The target is a restriction endonuclease from Enterobacterales, a DNA-cutting enzyme, and the sequence used here may represent just one of its domains.

Target sequence: MATVARRCEGVGAGARRSQEINTFPHFGQKIAYLRKIDPFVFEELLLEGFERRGFEVIRNRRYTGDGGIDGRVKIDGQTWLIQAKRYTSYIAVGHVRDFSDLLNATGARGFFCHTGKTREGTKSLIRGDSRMILVSGQKLLDLIATDAPFIPYPGYRPPTEMVHPEQETT

The binding site combines the face of a target helix with neighbouring strands and loops. Against it sits a 67-residue minibinder.

Starting binder sequence: MTRKERAAQREFNRVAKKYGAFEALGKEFVASMLSRGFSRYAAYRAATTVIRALASGALELSDVHVR

Structure prediction before any mutation:
Amino acid sequence: MATVARRCEGVGAGARRSQEINTFPHFGQKIAYLRKIDPFVFEELLLEGFERRGFEVIRNRRYTGDGGIDGRVKIDGQTWLIQAKRYTSYIAVGHVRDFSDLLNATGARGFFCHTGKTREGTKSLIRGDSRMILVSGQKLLDLIATDAPFIPYPGYRPPTEMVHPEQETT
Amino acid sequence: MTRKERAAQREFNRVAKKYGAFEALGKEFVASMLSRGFSRYAAYRAATTVIRALASGALELSDVHVR
């Protein structure tokens, strides 16, 4: 009963939360807001951010929180695993290592998305893992924003569009 | 093995038995990770997560590449 009600409450909540976040003028207020919302709503906010940019998002069939994969996104024919963690302080390096091990086991790439602070040692660990991309701070806010660009990984090129041809401008 | 490693192995065995269709694949993940120098703890925890994710539909077999 509670699980069903929470799942129903979470559907569509990303759009409402994106609108509410836009009412805050400052980076810190936006992050503090994300730290307080329901973990399921946070997950949905991220998935909708990818979806708004035209990426194919695969949601879990049930919102059970069972195993450190909160969704999947297909980018250029490659599956990326999404993990969403809400922190109020520094992230746990053990969570980063667990996700890295999961990516290595599956051969997948992944986004580690979080609201916390990242120590330099943890940043170095993430930089050394060719499969993992950190999504935090401004990059996290850019992902959930409706009007900001989001480049999922270095060298990503969006699909060819009419905007690139010369016929629309000068 | 350490206490944490034995606990991770027990949880893997429990989950692999519960989702028997994925038991062989889970053992392949463990073996592959061990052969690449990962600890028993990391191998069993990751393989357990993979089995659960496959069983729940959070992963599909097409998303997984054993190396």

The target helix presents acidic D98 and D101, followed by L102, N104, A105 and T106. The strands offer basic R72 and K74 alongside T79 and L81, with I69 in a nearby loop. The binder lays its second and third helices against the target helix, while its C-terminal loop runs across the strands.

All structures and binding effects described here are computed predictions, and none has been measured. Each variant makes one swap in the binder and is compared with the parent, meaning the best design so far.

## Variant 1: G57D

Binder G57 lies in the loop after helix 3, where its backbone hydrogen-bonds to target R72. Swapping it for aspartate is predicted to diminish binding sharply, and the variant has no reliable placement on the target. An acid near an arginine may look attractive, but glycine can adopt backbone angles that other residues resist, and this loop may need them.

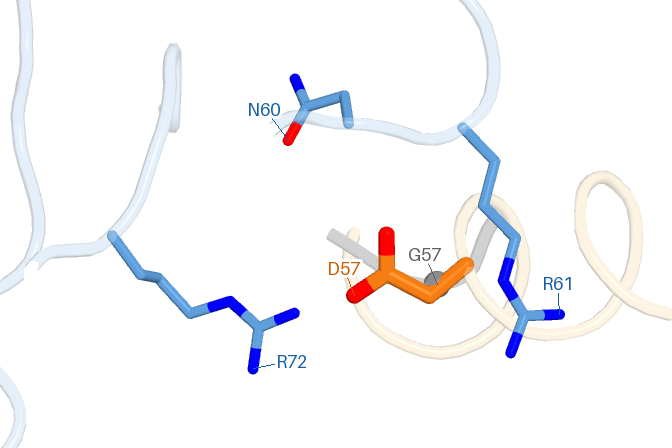
G57D overlaid on the parent's pose near target N60, R61 and R72, with the old residue in gray, the new one in orange and target residues in blue. The close-ups each come from a single predicted structure, whose polar contacts are dashed; some don't hold up in repeat predictions, and the text doesn't count them.

## Variant 2: L59V

Further along the loop, binder L59 rests against target I69 and L81. With valine in its place, the modelled interface deteriorates. V59 only grazes target R72 and L81, probably because it lacks leucine's reach. The binder's helices gain some contacts and lose others, and its D63 loses a salt bridge to target K74. Leucine stays.

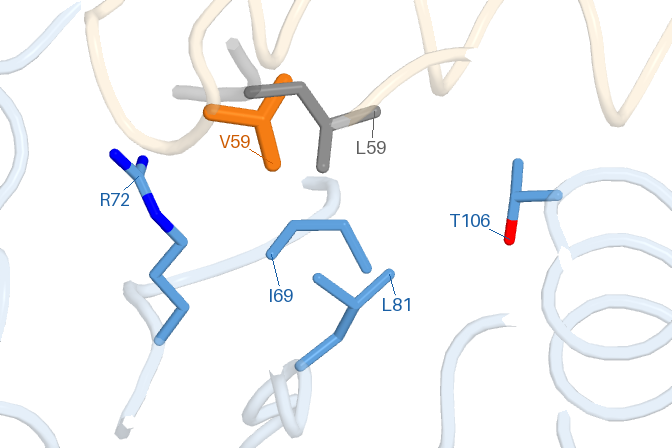
L59V with target I69, R72, L81 and T106.

## Variant 3: V64N

This swap puts asparagine at binder V64, a loop residue that lies against target T106. The modelled interface deteriorates badly, leaving no dependable bound arrangement. Valine can cover threonine's methyl group, whereas a polar amide is likely costly to bury there without hydrogen-bond partners.

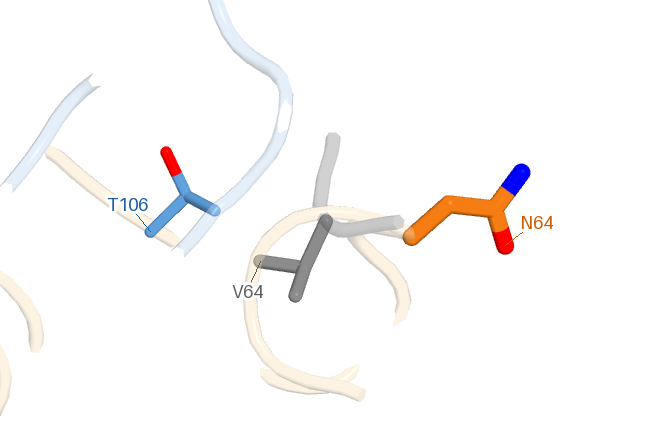
V64N beside target T106.

## Variant 4: G57S

Serine now replaces binder G57, the residue whose backbone bonds to target R72. A large drop in binding is predicted, and the binder's position becomes uncertain. Since serine is small and neutral, charge alone cannot account for the trouble at this position. A need for glycine's flexibility or tiny size would fit both swaps.

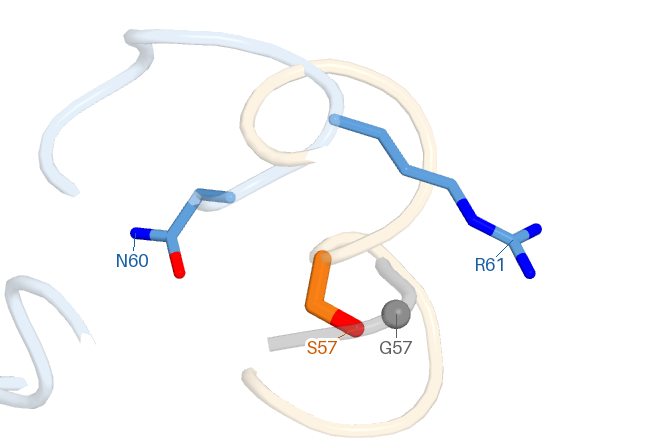
G57S superimposed on the parent's pose, with target N60 and R61.

## Variant 5: A58R

Binder A58, next in the loop, also hydrogen-bonds to target R72 through its backbone. Arginine here is predicted to diminish binding greatly. No trustworthy pose emerges, so the reason is a guess: a long, positive side chain may crowd the loop or repel target R72.

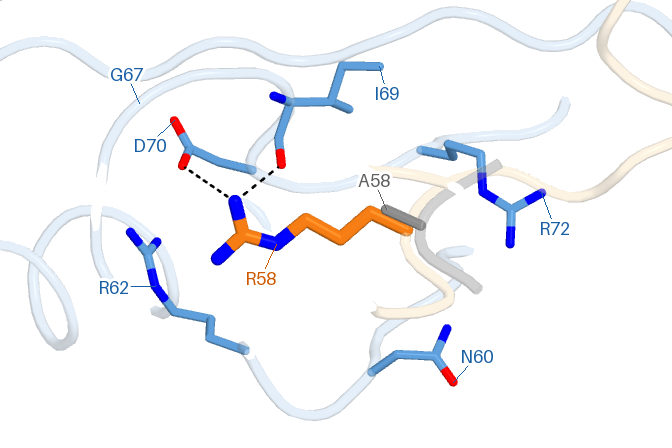
A58R among target N60, R62, G67, I69, D70 and R72.

## Variant 6: E60K

The binder's loop residue E60 only brushes target R72, and a swap to lysine reverses its charge. The modelled interface deteriorates, so the starting design remains the parent. K60 still brushes R72, but the salt bridge from binder D63 to target K74 disappears. Because charges act over a distance, even a loosely touching acid may help the loop settle on this basic patch.

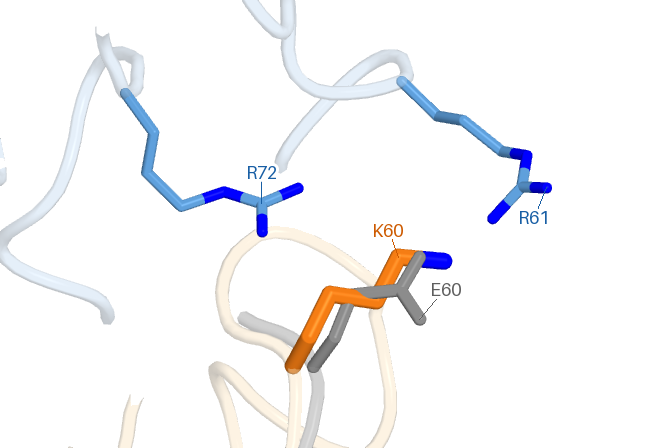
E60K near target R61 and R72.

## Variant 7: A53L

In binder helix 3, A53 makes only glancing contact with target I69. Replacing it with leucine is predicted to boost binding, and this variant becomes the parent.

L53 nestles against target Y63 and L102. Binder V50 also meets target T106, although binder L59 gives up its packing against target I69. The larger nonpolar side chain probably fills space that alanine leaves open, shielding hydrophobic surface from water.

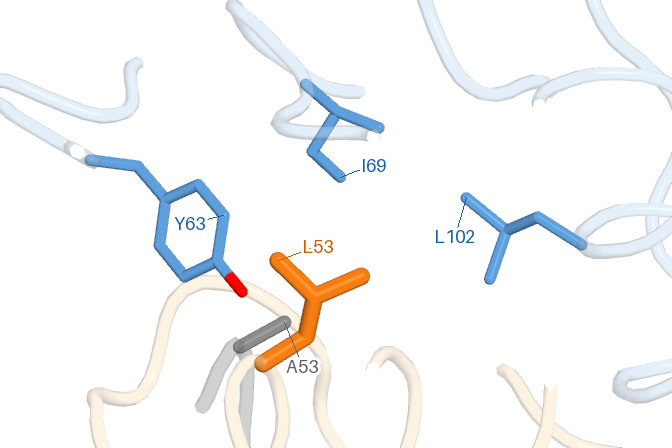
A53L with target Y63, I69 and L102.

## Variant 8: A21Q

On the parent carrying L53, glutamine replaces A21, a helix 2 residue with no lasting target contact. Predicted binding is essentially unchanged, and the swap is not kept. Q21 does not engage the target either, which likely explains the indifference.

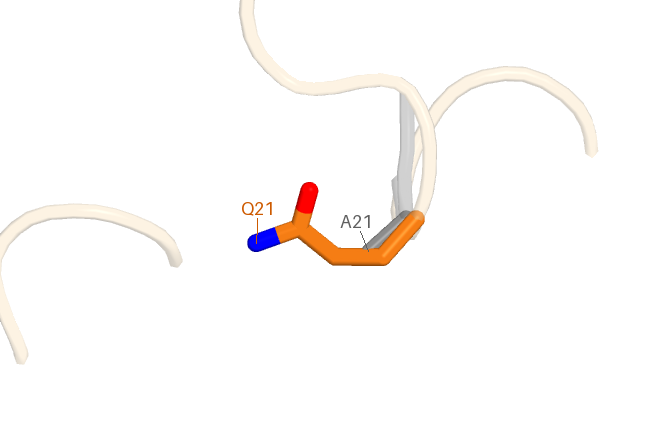
A21Q, with no target residue near enough to draw.

## Variant 9: R67Q

The binder's C-terminal residue, R67, has no steady partner on the target. When it becomes glutamine, the modelled interface improves, and the parent now carries both A53L and R67Q.

Q67 lies against G107, in the loop just past the target helix. Glycine leaves the backbone accessible, which may give glutamine a place to rest. Removing a positive charge in the vicinity of target R131 could also contribute.

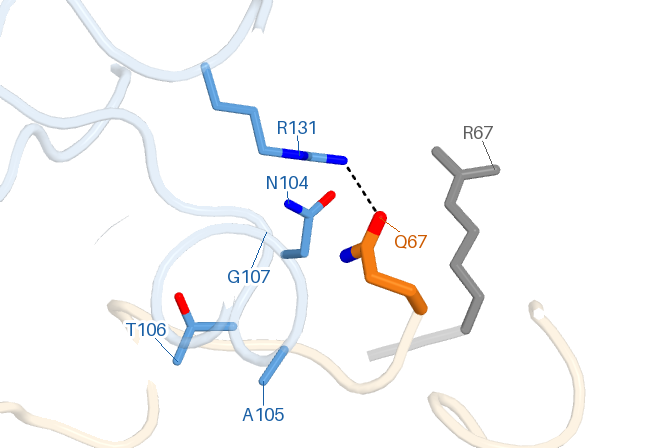
R67Q alongside target N104, A105, T106, G107 and R131.

## Variant 10: G57E

In the current parent, binder G57 only skims target R72. A swap to glutamate is predicted to diminish binding severely, with no well-defined complex. Aspartate, serine and glutamate thus fare alike, even though the glycine's own contact is now faint. This supports the idea that its job is to shape the loop.

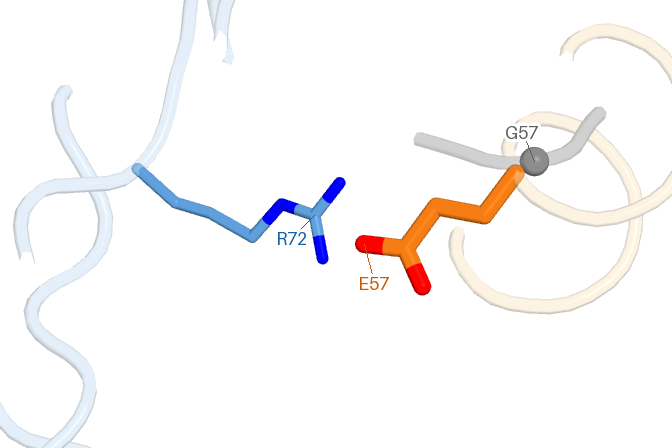
G57E placed on the parent's pose, next to target R72.

## Variant 11: Y41E

Binder Y41, in helix 3, makes no persistent target contact and is changed to glutamate. The modelled interface holds about level, and the parent keeps its tyrosine. E41 also finds no partner, suggesting that even a big change in chemistry can matter little away from the contact surface.

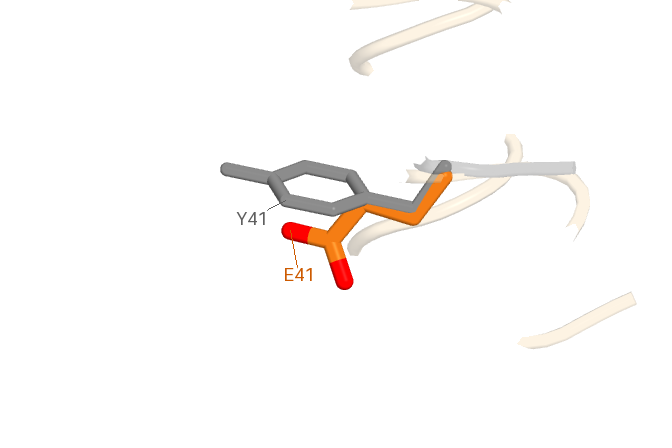
Y41E, with no target residue within drawing range.

## Variant 12: L59H

Binder L59 now sits loosely beside target R72, L81 and T106. On swapping it for histidine, the modelled interface deteriorates steeply, and the binder cannot be placed with confidence. Leucine's light contacts hardly explain so large an effect. Taken with L59V, the result suggests that the loop depends on both the shape and the nonpolar character of this side chain.

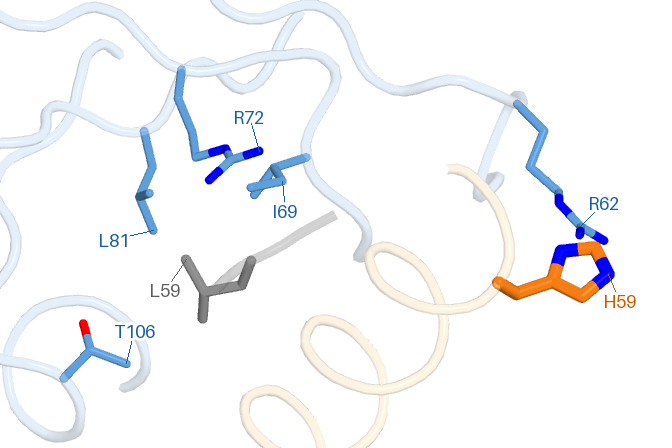
L59H overlaid on the parent's pose, with target R62, I69, R72, L81 and T106.

## Variant 13: F38R

From the loop between binder helices 2 and 3, F38 leans on target N104. Arginine at this position is predicted to diminish binding by a wide margin.

The new contacts look appealing: R38 forms a salt bridge with target D101, and binder R36 is no longer close to the like-charged target R131. An exposed salt bridge competes with water, however, and probably cannot repay the loss of a well-seated aromatic ring.

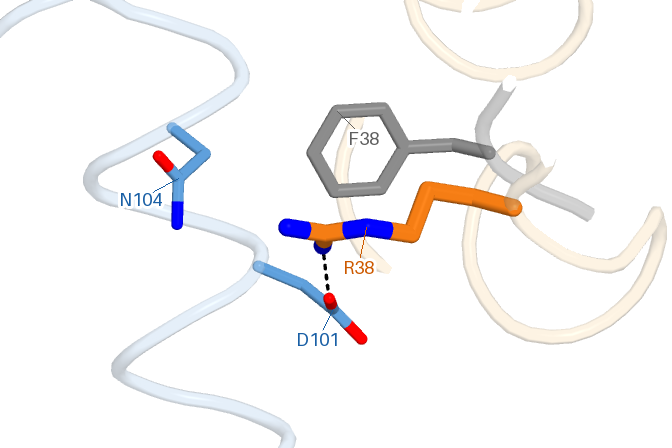
F38R with target D101 and N104.

## Variant 14: D63Q

Binder D63, in the C-terminal loop, forms salt bridges with target R72 and K74, and both hydrogen-bonds to and presses against target T79. With glutamine there, the modelled interface deteriorates drastically.

Q63 only grazes target T79 and T106, and the binder shifts. Its F38 moves from target N104 to D101, while its A46 loses contact with D101. A neutral amide cannot form salt bridges, so the aspartate's charge probably helps hold the whole binder in register.

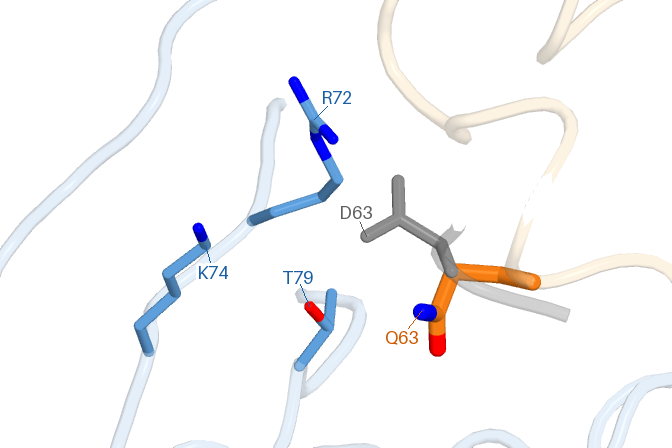
D63Q facing target R72, K74 and T79.

## Variant 15: R36G

In binder helix 2, R36 hydrogen-bonds to the backbone of target N104 while lying near the positive target R131. Predicted binding falls far below the parent's when it is swapped for glycine. G36 makes no stable target contact, and binder Q67 loses touch with target G107. Any relief from repulsion seems outweighed by the lost hydrogen bond, and glycine may loosen the helix too.

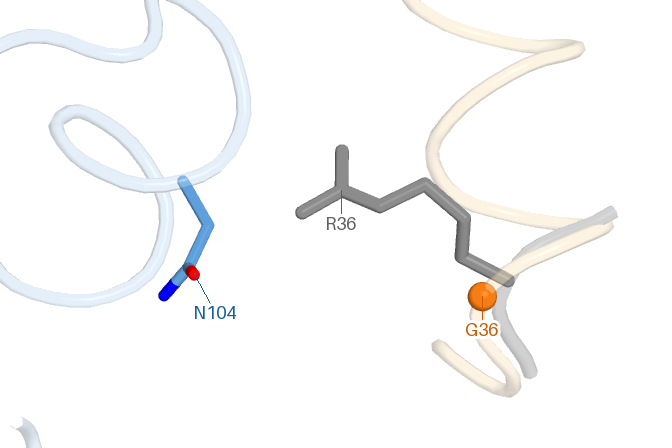
R36G near target N104.

## Variant 16: V64I

Binder V64, still resting on target T106, becomes the slightly larger isoleucine. Predicted binding stays about the same, so the swap is not carried forward. I64 keeps the T106 contact. Binder H65 gains packing and hydrogen bonding with target T79, while binder Q67 leaves target G107, and these changes may offset each other. The contrast with V64N suggests that position 64 needs a nonpolar side chain but allows some latitude in size.

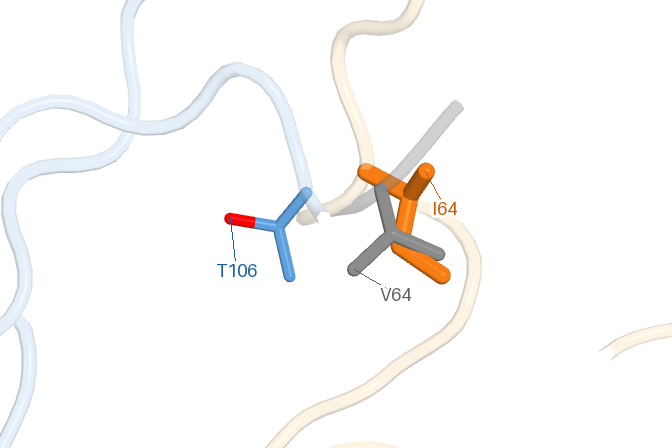
V64I against target T106.

## The overall best design

The best design is variant 9, which carries A53L and R67Q and is predicted to bind far better than the starting design.

Final binder sequence: MTRKERAAQREFNRVAKKYGAFEALGKEFVASMLSRGFSRYAAYRAATTVIRLLASGALELSDVHVQ

Its interface is modelled with confidence. In this complex, binder L53 lies against target I69 and L102, and binder E60 rests on target R72.

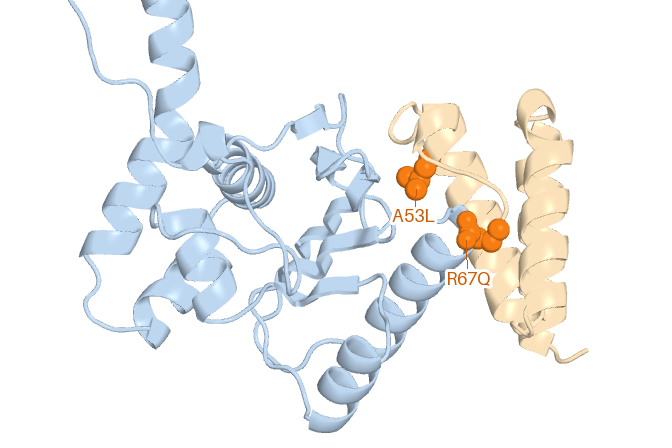
The whole final complex, with the target in pale blue, the binder in pale orange and the side chains from A53L and R67Q as orange spheres.

## What this target wants from a binder

Along the target helix, the predictions favor nonpolar packing edged by polar contacts. That means leucine at binder position 53 against target L102, phenylalanine at 38 against target N104, and valine or isoleucine at 64 against target T106. At the edge, they favor arginine at 36 to reach the backbone of target N104, and glutamine over arginine at 67, near target G107. Binder F29, M33, A46, T49 and V50 add packing, R45 pairs with target D98, and H65 makes a backbone hydrogen bond with target T106, though no swap tests these positions.

Across the strands, the predictions favor an acidic binder loop that keeps its shape. Aspartate at 63 meets target R72, K74 and T79, supported by glycine at 57, alanine at 58, leucine at 59 and glutamate at 60.

The predictions argue against adding positive charge at binder positions 58 or 60, neutralizing 63, putting polar residues at 59 or 64, shortening 59, or replacing the glycine at 57. They also disfavor stripping the side chain from 36 or trading the aromatic ring at 38 for a salt bridge.